Client: The target is a coiled coil domain-containing protein from Planctomycetota.

Target sequence: MSTRKSELLAALIHDLKQERDELKLKVHLGKMELQQEWQALEDKLDTLNRRYDPLKDAVEETAEDVWDSLKLVGGEISEGFERIRKSL

Starting nanobody: QVQLVESGGGLVQPGGSLRLSCAASGFTIRKAIMYWVRQAPGKGPEWLSHMARYGDSTKYTDSVKGRFTISRDNAKNTLYLQMNSLKPDDTAVYYCVALLLGGIVEEYWGQGTQVTVSS

Consultant: All structures and binding effects here are computed predictions, not experimental findings.

Client: Numbering each chain sequentially, take the binder swaps Tyr54→Arg, Ser57→Pro, Leu101→Phe and Ile104→Thr. In CDR2, Tyr54 touches target Glu19, Glu22 and Arg85, while Ser57 hydrogen-bonds to His14 and touches Gln18. In CDR3, Leu101 meets target Leu12 and Ser78, and Ile104 has no regular partner. Should this mutant bind worse than the start?

Consultant: No, it is predicted to bind far better and becomes the reference, carrying all four swaps forward. Arg54 touches target Gln18 and forms a salt bridge with Glu22, despite the positive Arg85 nearby. Phe101 keeps leucine's partners, and Thr104 reaches target Leu72. Pro57 gives up serine's contacts but may stiffen CDR2. No single swap can take the credit.

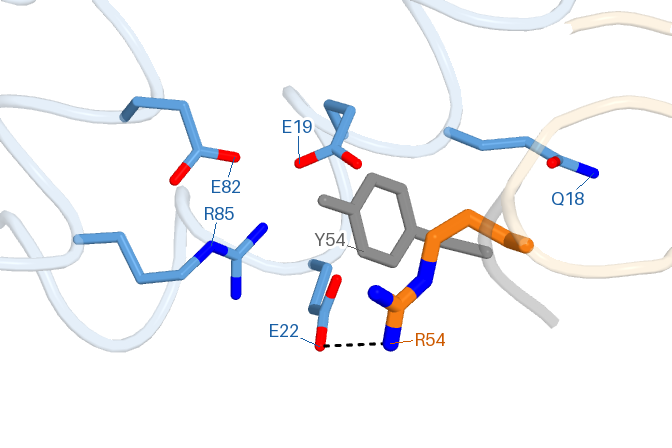
Tyr54→Arg near target Gln18, Glu19, Glu22 and Arg85, with the old side chain gray, the new one orange and target residues blue. Dashes in these pictures mark polar contacts in a single prediction; the text goes by what most predictions agree on, which may be fewer bonds.

Client: Suppose I introduce Met34→Leu in CDR1 and Pro57→Ser. Neither old residue has a lasting target contact. What happens to binding?

Consultant: Predicted binding decreases. Leu34 makes no contact either, while Ser57 regains its hydrogen bond to target His14 and its contact with Gln18. Those gains don't explain a loss; proline's rigidity may be worth more.

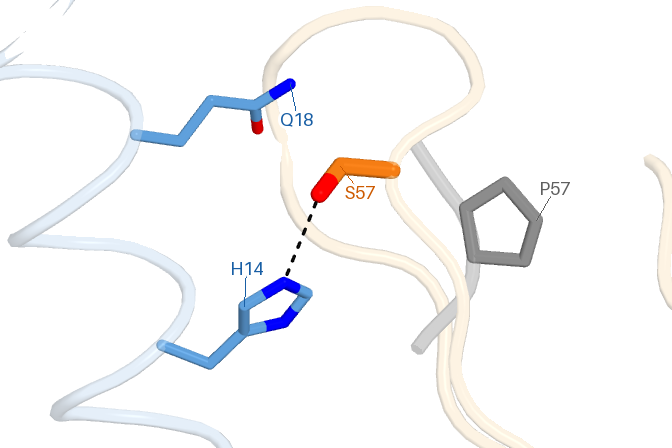
Pro57→Ser near target His14 and Gln18, with the old binder laid onto the new pose.

Client: Label Gly55→Ser with Pro57→Ser as gain, loss or neutral. Both CDR2 residues lack firm target contacts.

Consultant: A large predicted loss. Ser55 grazes target Gln18 and Ser57 hydrogen-bonds to His14 and Gln18, while binder Arg54 trades Gln18 for Glu19. Glycine permits unusual backbone angles and proline restricts motion, so replacing both may unsettle the loop.

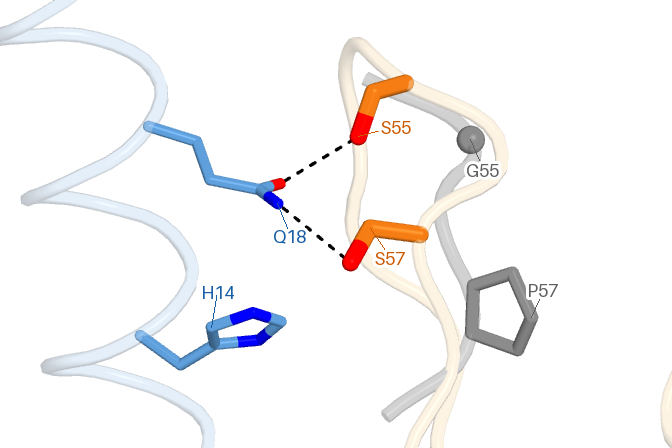
Gly55→Ser and Pro57→Ser near target His14 and Gln18.

Client: Say whether His50→Glu with Thr104→Tyr raises binding. His50, in CDR2, touches target Ala11 and hydrogen-bonds to His14; Thr104 rests on Leu72.

Consultant: It doesn't; predicted binding falls sharply, and no reliable complex emerges. Glutamate may be unwelcome near target Asp15, or tyrosine too bulky beside Leu72.

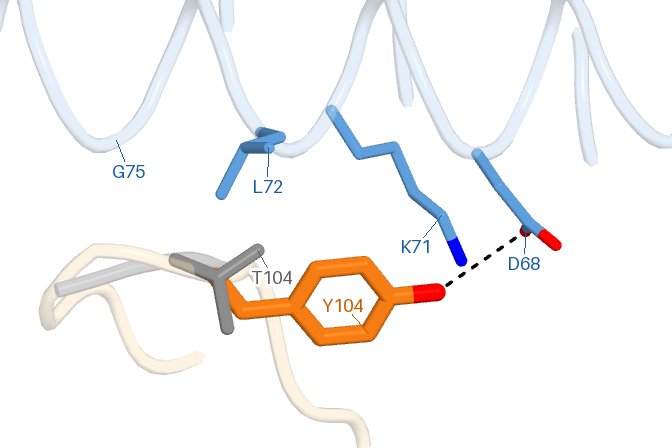
Thr104→Tyr near target Asp68, Lys71, Leu72 and Gly75.

Client: Should Arg54→Tyr with Thr104→Asp bind worse than the reference? Arg54 touches target Gln18 and pairs with Glu22, and Thr104 touches Leu72.

Consultant: Yes, far worse by prediction, with the binder's placement uncertain. Tyrosine cannot form the salt bridge, and aspartate probably makes a poor neighbor for a leucine.

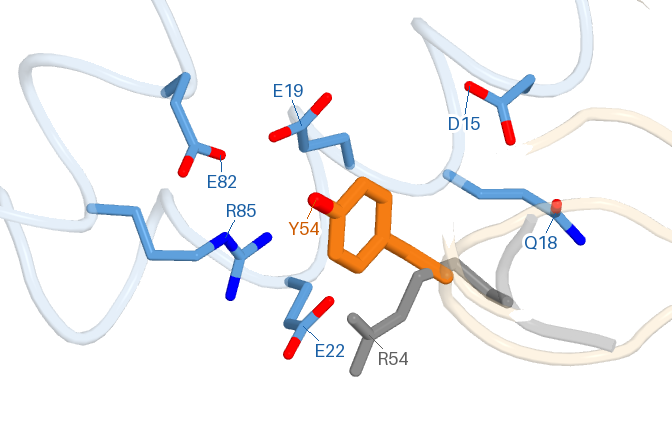
Arg54→Tyr near target Gln18, Glu19, Glu22 and Arg85.

Client: What happens with Ile33→Val and Ala52→Gly? Ile33, in CDR1, lies against target Ala11, Leu12 and Asp15; Ala52, in CDR2, touches Asp15.

Consultant: Expected binding drops steeply, leaving no trustworthy pose. Each swap removes a carbon, which could loosen a snug fit against the target helix.

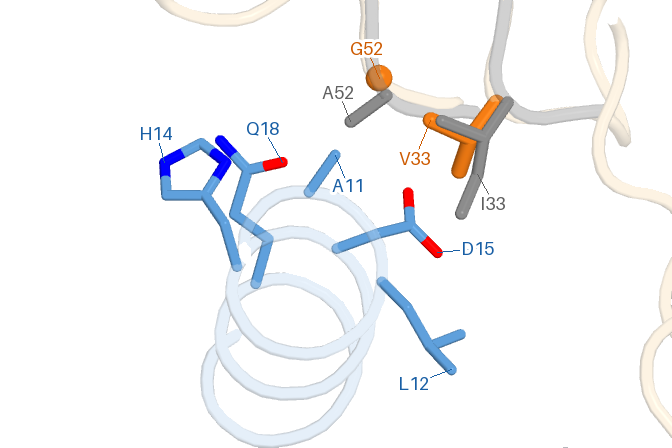
Ile33→Val and Ala52→Gly near target Ala11, Leu12 and Asp15.

Client: Gain, loss or neutral for Ile33→Val, Ala52→Lys, Arg53→Tyr and Phe101→Leu? The first three old residues all touch target Asp15. Arg53 holds it by a salt bridge and a backbone hydrogen bond, and also bonds to Ser78. Phe101 meets target Leu12 and Ser78.

Consultant: A large predicted loss, with no dependable binding arrangement. Losing arginine's charge pairing is a plausible cause, though any of the four could contribute.

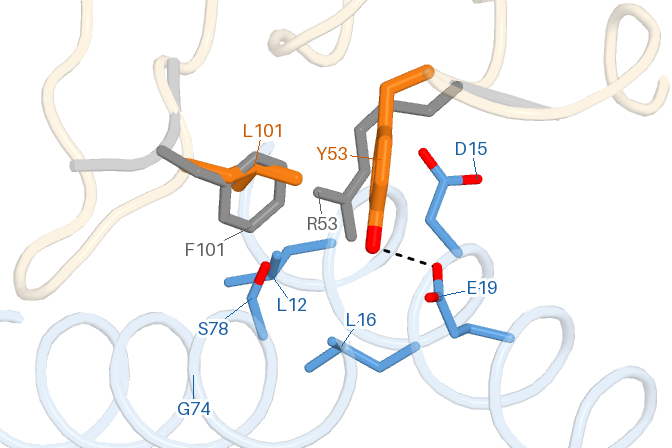
Arg53→Tyr and Phe101→Leu near target Leu12, Asp15 and Ser78.

Client: Does Ile33→Gln with Gly102→Asp raise binding? Ile33 covers target Ala11, Leu12 and Asp15, and Gly102, in CDR3, brushes Glu79.

Consultant: It doesn't; modelled binding is much weaker and the pose unresolved. Glutamine brings a polar group to a largely nonpolar patch, and aspartate may repel target Glu79.

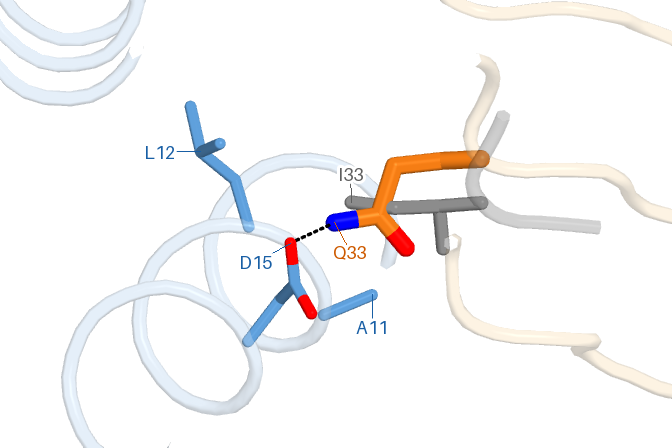
Ile33→Gln near target Ala11, Leu12 and Asp15.

Client: Should Ile33→Thr, Tyr35→Phe, Phe101→Tyr and Gly103→Val bind worse? Ile33 and Phe101 flank target Leu12. Tyr35, in CDR1, touches target Leu8 and Ala11 and hydrogen-bonds to the backbone of Glu7 and Leu8. Gly103's backbone bonds to target Glu79.

Consultant: Yes, it is predicted to bind worse than the reference. Thr33 hydrogen-bonds to target Asp15 but loses isoleucine's packing. Phe35 keeps its packing but lacks the hydroxyl for hydrogen bonding. Tyr101 retains the same partners, while Val103 loses the bond to target Glu79. The new polar contacts, which include a backbone bond from binder Val105 to target Lys71, apparently don't compensate.

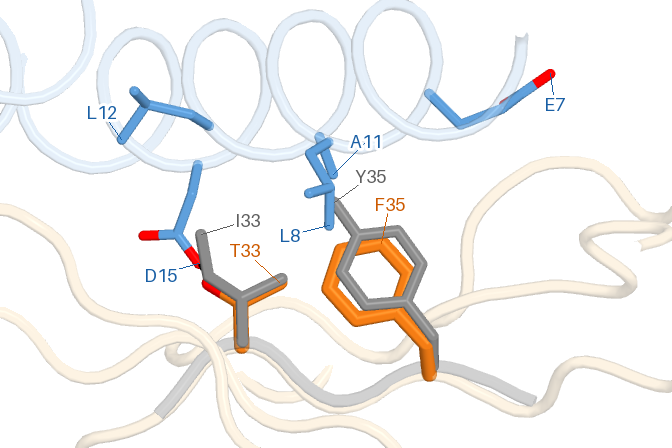
Ile33→Thr and Tyr35→Phe near target Glu7, Leu8, Ala11, Leu12 and Asp15.

Client: Suppose I introduce Tyr35→Ile, Ala52→Arg, Arg54→Tyr and Gly103→His. The old residues respectively engage the target's Glu7–Leu8–Ala11 patch, Asp15, Gln18 with Glu22, and Glu79. What happens?

Consultant: Predicted binding decreases greatly. Arg52 hydrogen-bonds to target Gln18, but Ile35 only skims Leu8 and Ala11, Tyr54 has no stable partner, and His103 loses the bond to Glu79. Losing these anchors probably outweighs the new bonds there and along CDR3.

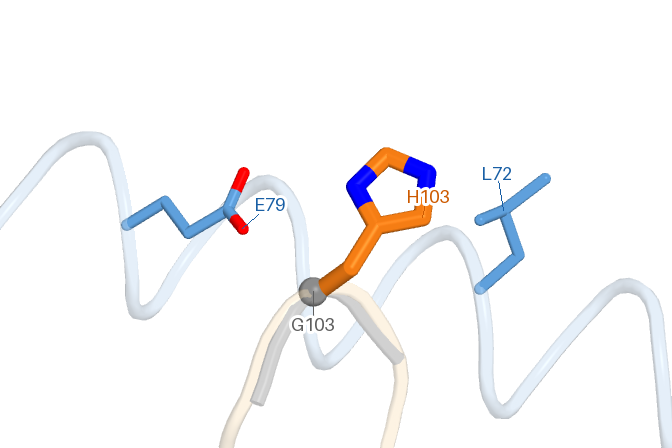
Gly103→His near target Leu72 and Glu79.

Client: How would you label Tyr35→His, Asp56→Asn, Phe101→Leu and Gly103→Arg? Tyr35 and Gly103 hydrogen-bond as before, Asp56 in CDR2 lightly touches target His14 and Gln18, and Phe101 meets Leu12 and Ser78.

Consultant: A predicted loss. His35 retains only contact with target Leu8, and Arg103 touches Glu79 without the backbone bond. Asn56's backbone bonds to target Gln18, and Leu101 keeps both partners. Binder His50 also loses its bond to target His14, so the fit along that helix may have loosened.

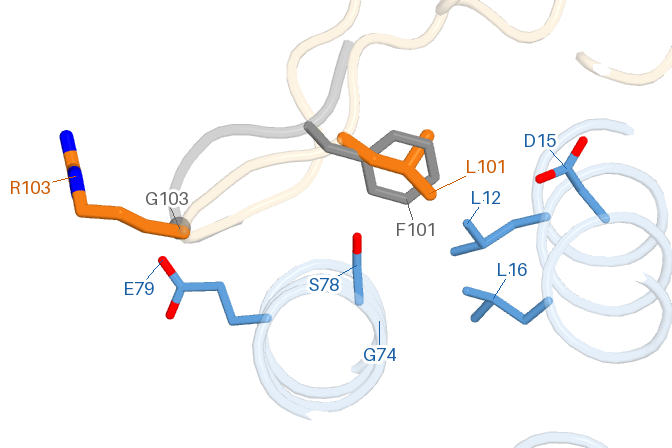
Phe101→Leu and Gly103→Arg near target Leu12, Ser78 and Glu79.

Client: Say whether Arg53→Leu with Leu99→Ile raises binding. Arg53 links target Asp15 and Ser78; Leu99, in CDR3, sits against Leu8.

Consultant: It doesn't; predicted binding is far lower, with no convincing pose. Leucine at 53 offers neither charge nor side-chain hydrogen bonds, a likely problem beside target Asp15. Isoleucine's different branching may matter too.

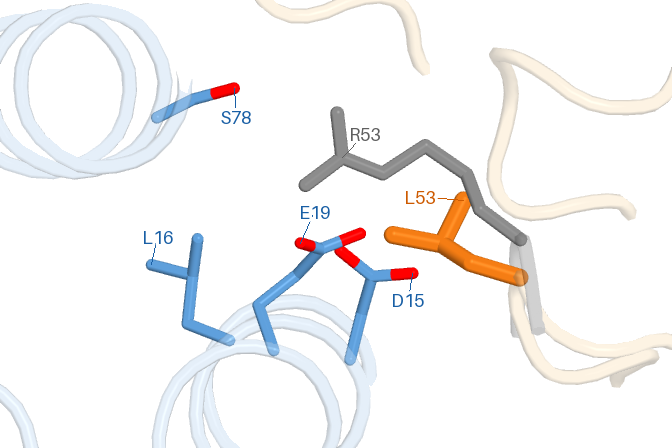
Arg53→Leu near target Asp15, Leu16, Glu19 and Ser78, with the mutant laid onto the earlier design's pose.

Client: Should Met34→Leu with Ala52→Thr bind worse than the reference? Met34 stays off the target, and Ala52 touches target Asp15.

Consultant: No, it is expected to bind better, and this new reference keeps both swaps. Thr52 contacts target His14, Asp15 and Gln18, hydrogen-bonding to the last. Binder Asp56 also settles against target Gln18, and Tyr35 against Glu7. Threonine seems to fill a small polar space, though Leu34, still without contacts, could help indirectly.

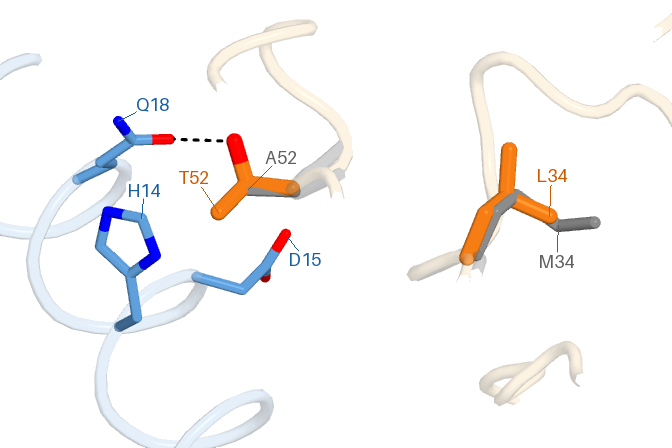
Met34→Leu and Ala52→Thr, with target His14, Asp15 and Gln18.

Client: What happens if I put Gly55→Ser and Pro57→Ser into this reference? Gly55 has no target partner, and Pro57 just grazes target His14.

Consultant: Predicted binding decreases sharply. Ser55 finds no partner and Ser57 hydrogen-bonds to target His14, but binder Arg54 and Asp56 both lose their packing against Gln18. Even with a new salt bridge from Arg54 to target Glu19, loop shape again seems to count for more.

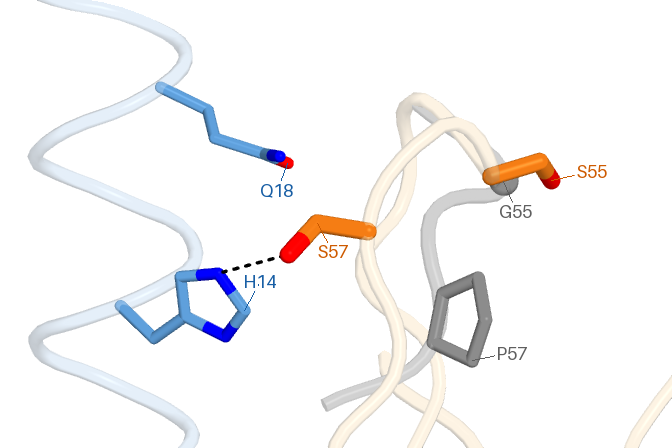
Gly55→Ser and Pro57→Ser beside target His14 and Gln18.

Client: Gain, loss or neutral for Thr28→Ser with Pro57→Ser? Thr28, in CDR1, is off the interface, and Pro57 brushes target His14.

Consultant: A predicted loss. Neither serine holds a contact, and binder Tyr35, Trp47 and Glu107 lose packing against target Glu7, Arg4 and Leu8, respectively. Every mutant restoring Ser57 fares worse, which points toward proline, although that swap never appears alone.

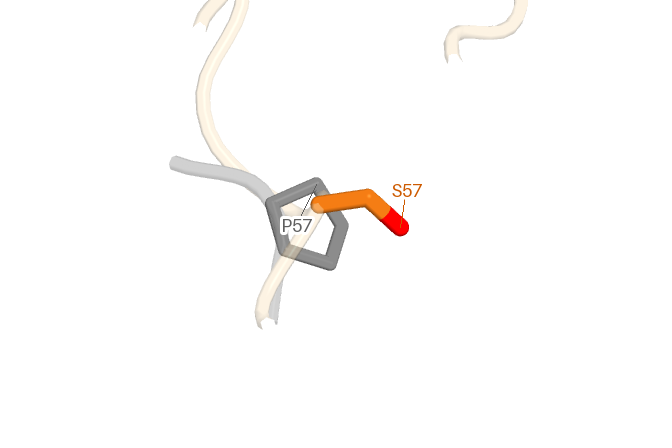
Pro57→Ser, with no target residue close enough to be drawn.

Client: Does Ile29→Leu with Thr52→Ala raise binding? Ile29, in CDR1, has no target contact; Thr52 touches target His14 and Asp15 and bonds to Gln18.

Consultant: It doesn't; computed binding drops a long way. Ala52 reaches only target Asp15, and Leu29 reaches nothing. That supports threonine's value, but Leu29 could also disturb its own loop.

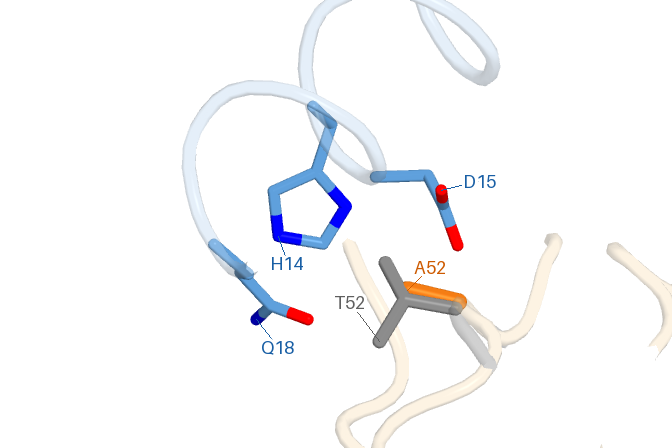
Thr52→Ala near target His14, Asp15 and Gln18.

Client: Should Ile33→Val, Arg54→Ser, Leu99→Tyr and Phe101→Lys bind worse? Ile33, Leu99 and Phe101 together cover target Leu8, Ala11 and Leu12, while Arg54 pairs with Glu22.

Consultant: Yes, much worse in the prediction, which cannot place the binder securely. Serine forfeits the salt bridge, and the others probably spoil the nonpolar fit, with lysine bringing a charge toward target Leu12.

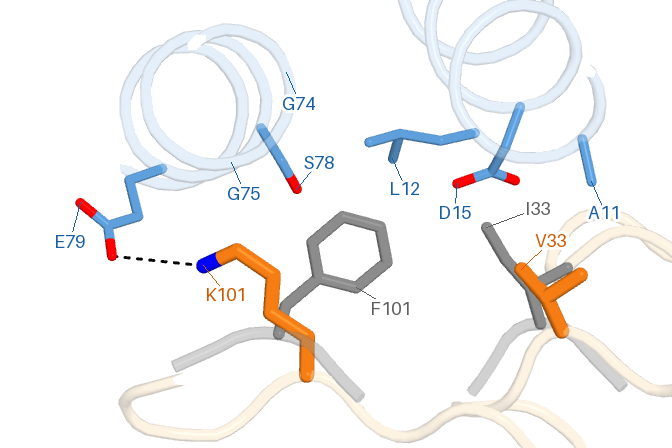
Ile33→Val and Phe101→Lys near target Ala11, Leu12, Asp15 and Ser78.

Client: Suppose I introduce Tyr35→Val, Asp56→Leu, Leu99→Phe and Glu107→Lys. Tyr35 hydrogen-bonds to target Glu7, and Asp56 to Gln18. Leu99 and Glu107, in CDR3, touch target Leu8, and Glu107 forms a salt bridge with Arg4. What happens?

Consultant: Expected binding falls heavily, and the pose is too uncertain to read. Valine and leucine cannot make those side-chain hydrogen bonds, lysine would likely repel target Arg4, and phenylalanine may crowd Leu8.

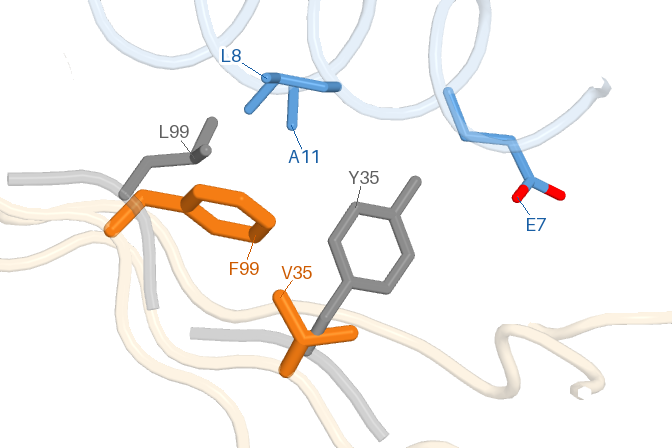
Tyr35→Val and Leu99→Phe near target Glu7, Leu8 and Ala11.

Client: Which design comes out best?

Consultant: The one carrying Met34→Leu, Ala52→Thr, Tyr54→Arg, Ser57→Pro, Leu101→Phe and Ile104→Thr. It is predicted to bind far better than the start, with moderate confidence in its interface.

Final sequence: QVQLVESGGGLVQPGGSLRLSCAASGFTIRKAILYWVRQAPGKGPEWLSHMTRRGDPTKYTDSVKGRFTISRDNAKNTLYLQMNSLKPDDTAVYYCVALLFGGTVEEYWGQGTQVTVSS

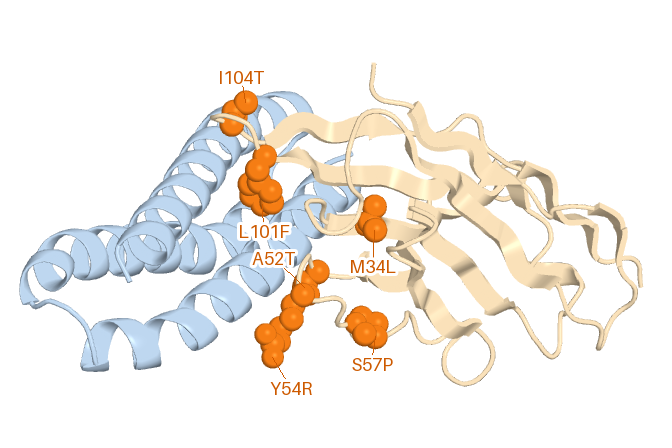
The whole final complex, with the target pale blue, the binder pale orange and side chains that differ from the start as orange spheres.

Client: What does this target want from a binder?

Consultant: The predictions favor closely fitted hydrophobic side chains over the target's helical Leu8, Ala11 and Leu12, supplied by binder Ile33, Trp47, Leu99, Phe101 and Val105. Tyr35 adds both a ring and a hydroxyl that reaches target Glu7.

Around that patch they favor complementary charges: binder Arg53 with target Asp15, Arg54 with Glu22, and Glu107 with Arg4. Polar binder residues supply hydrogen bonds, His50 to target His14 and the compact Thr52 and Asp56 to Gln18. Binder Gly55 and Pro57 appear to shape CDR2, while Gly103 and Thr104 engage target Glu79 and Leu72.

They disfavor mutants that shrink Ile33 or make it polar, replace Tyr35, remove those charges, enlarge Gly103, or trade Gly55 and Pro57 for serine, even when new hydrogen bonds appear. Because the swaps always come in groups, each individual preference remains an inference.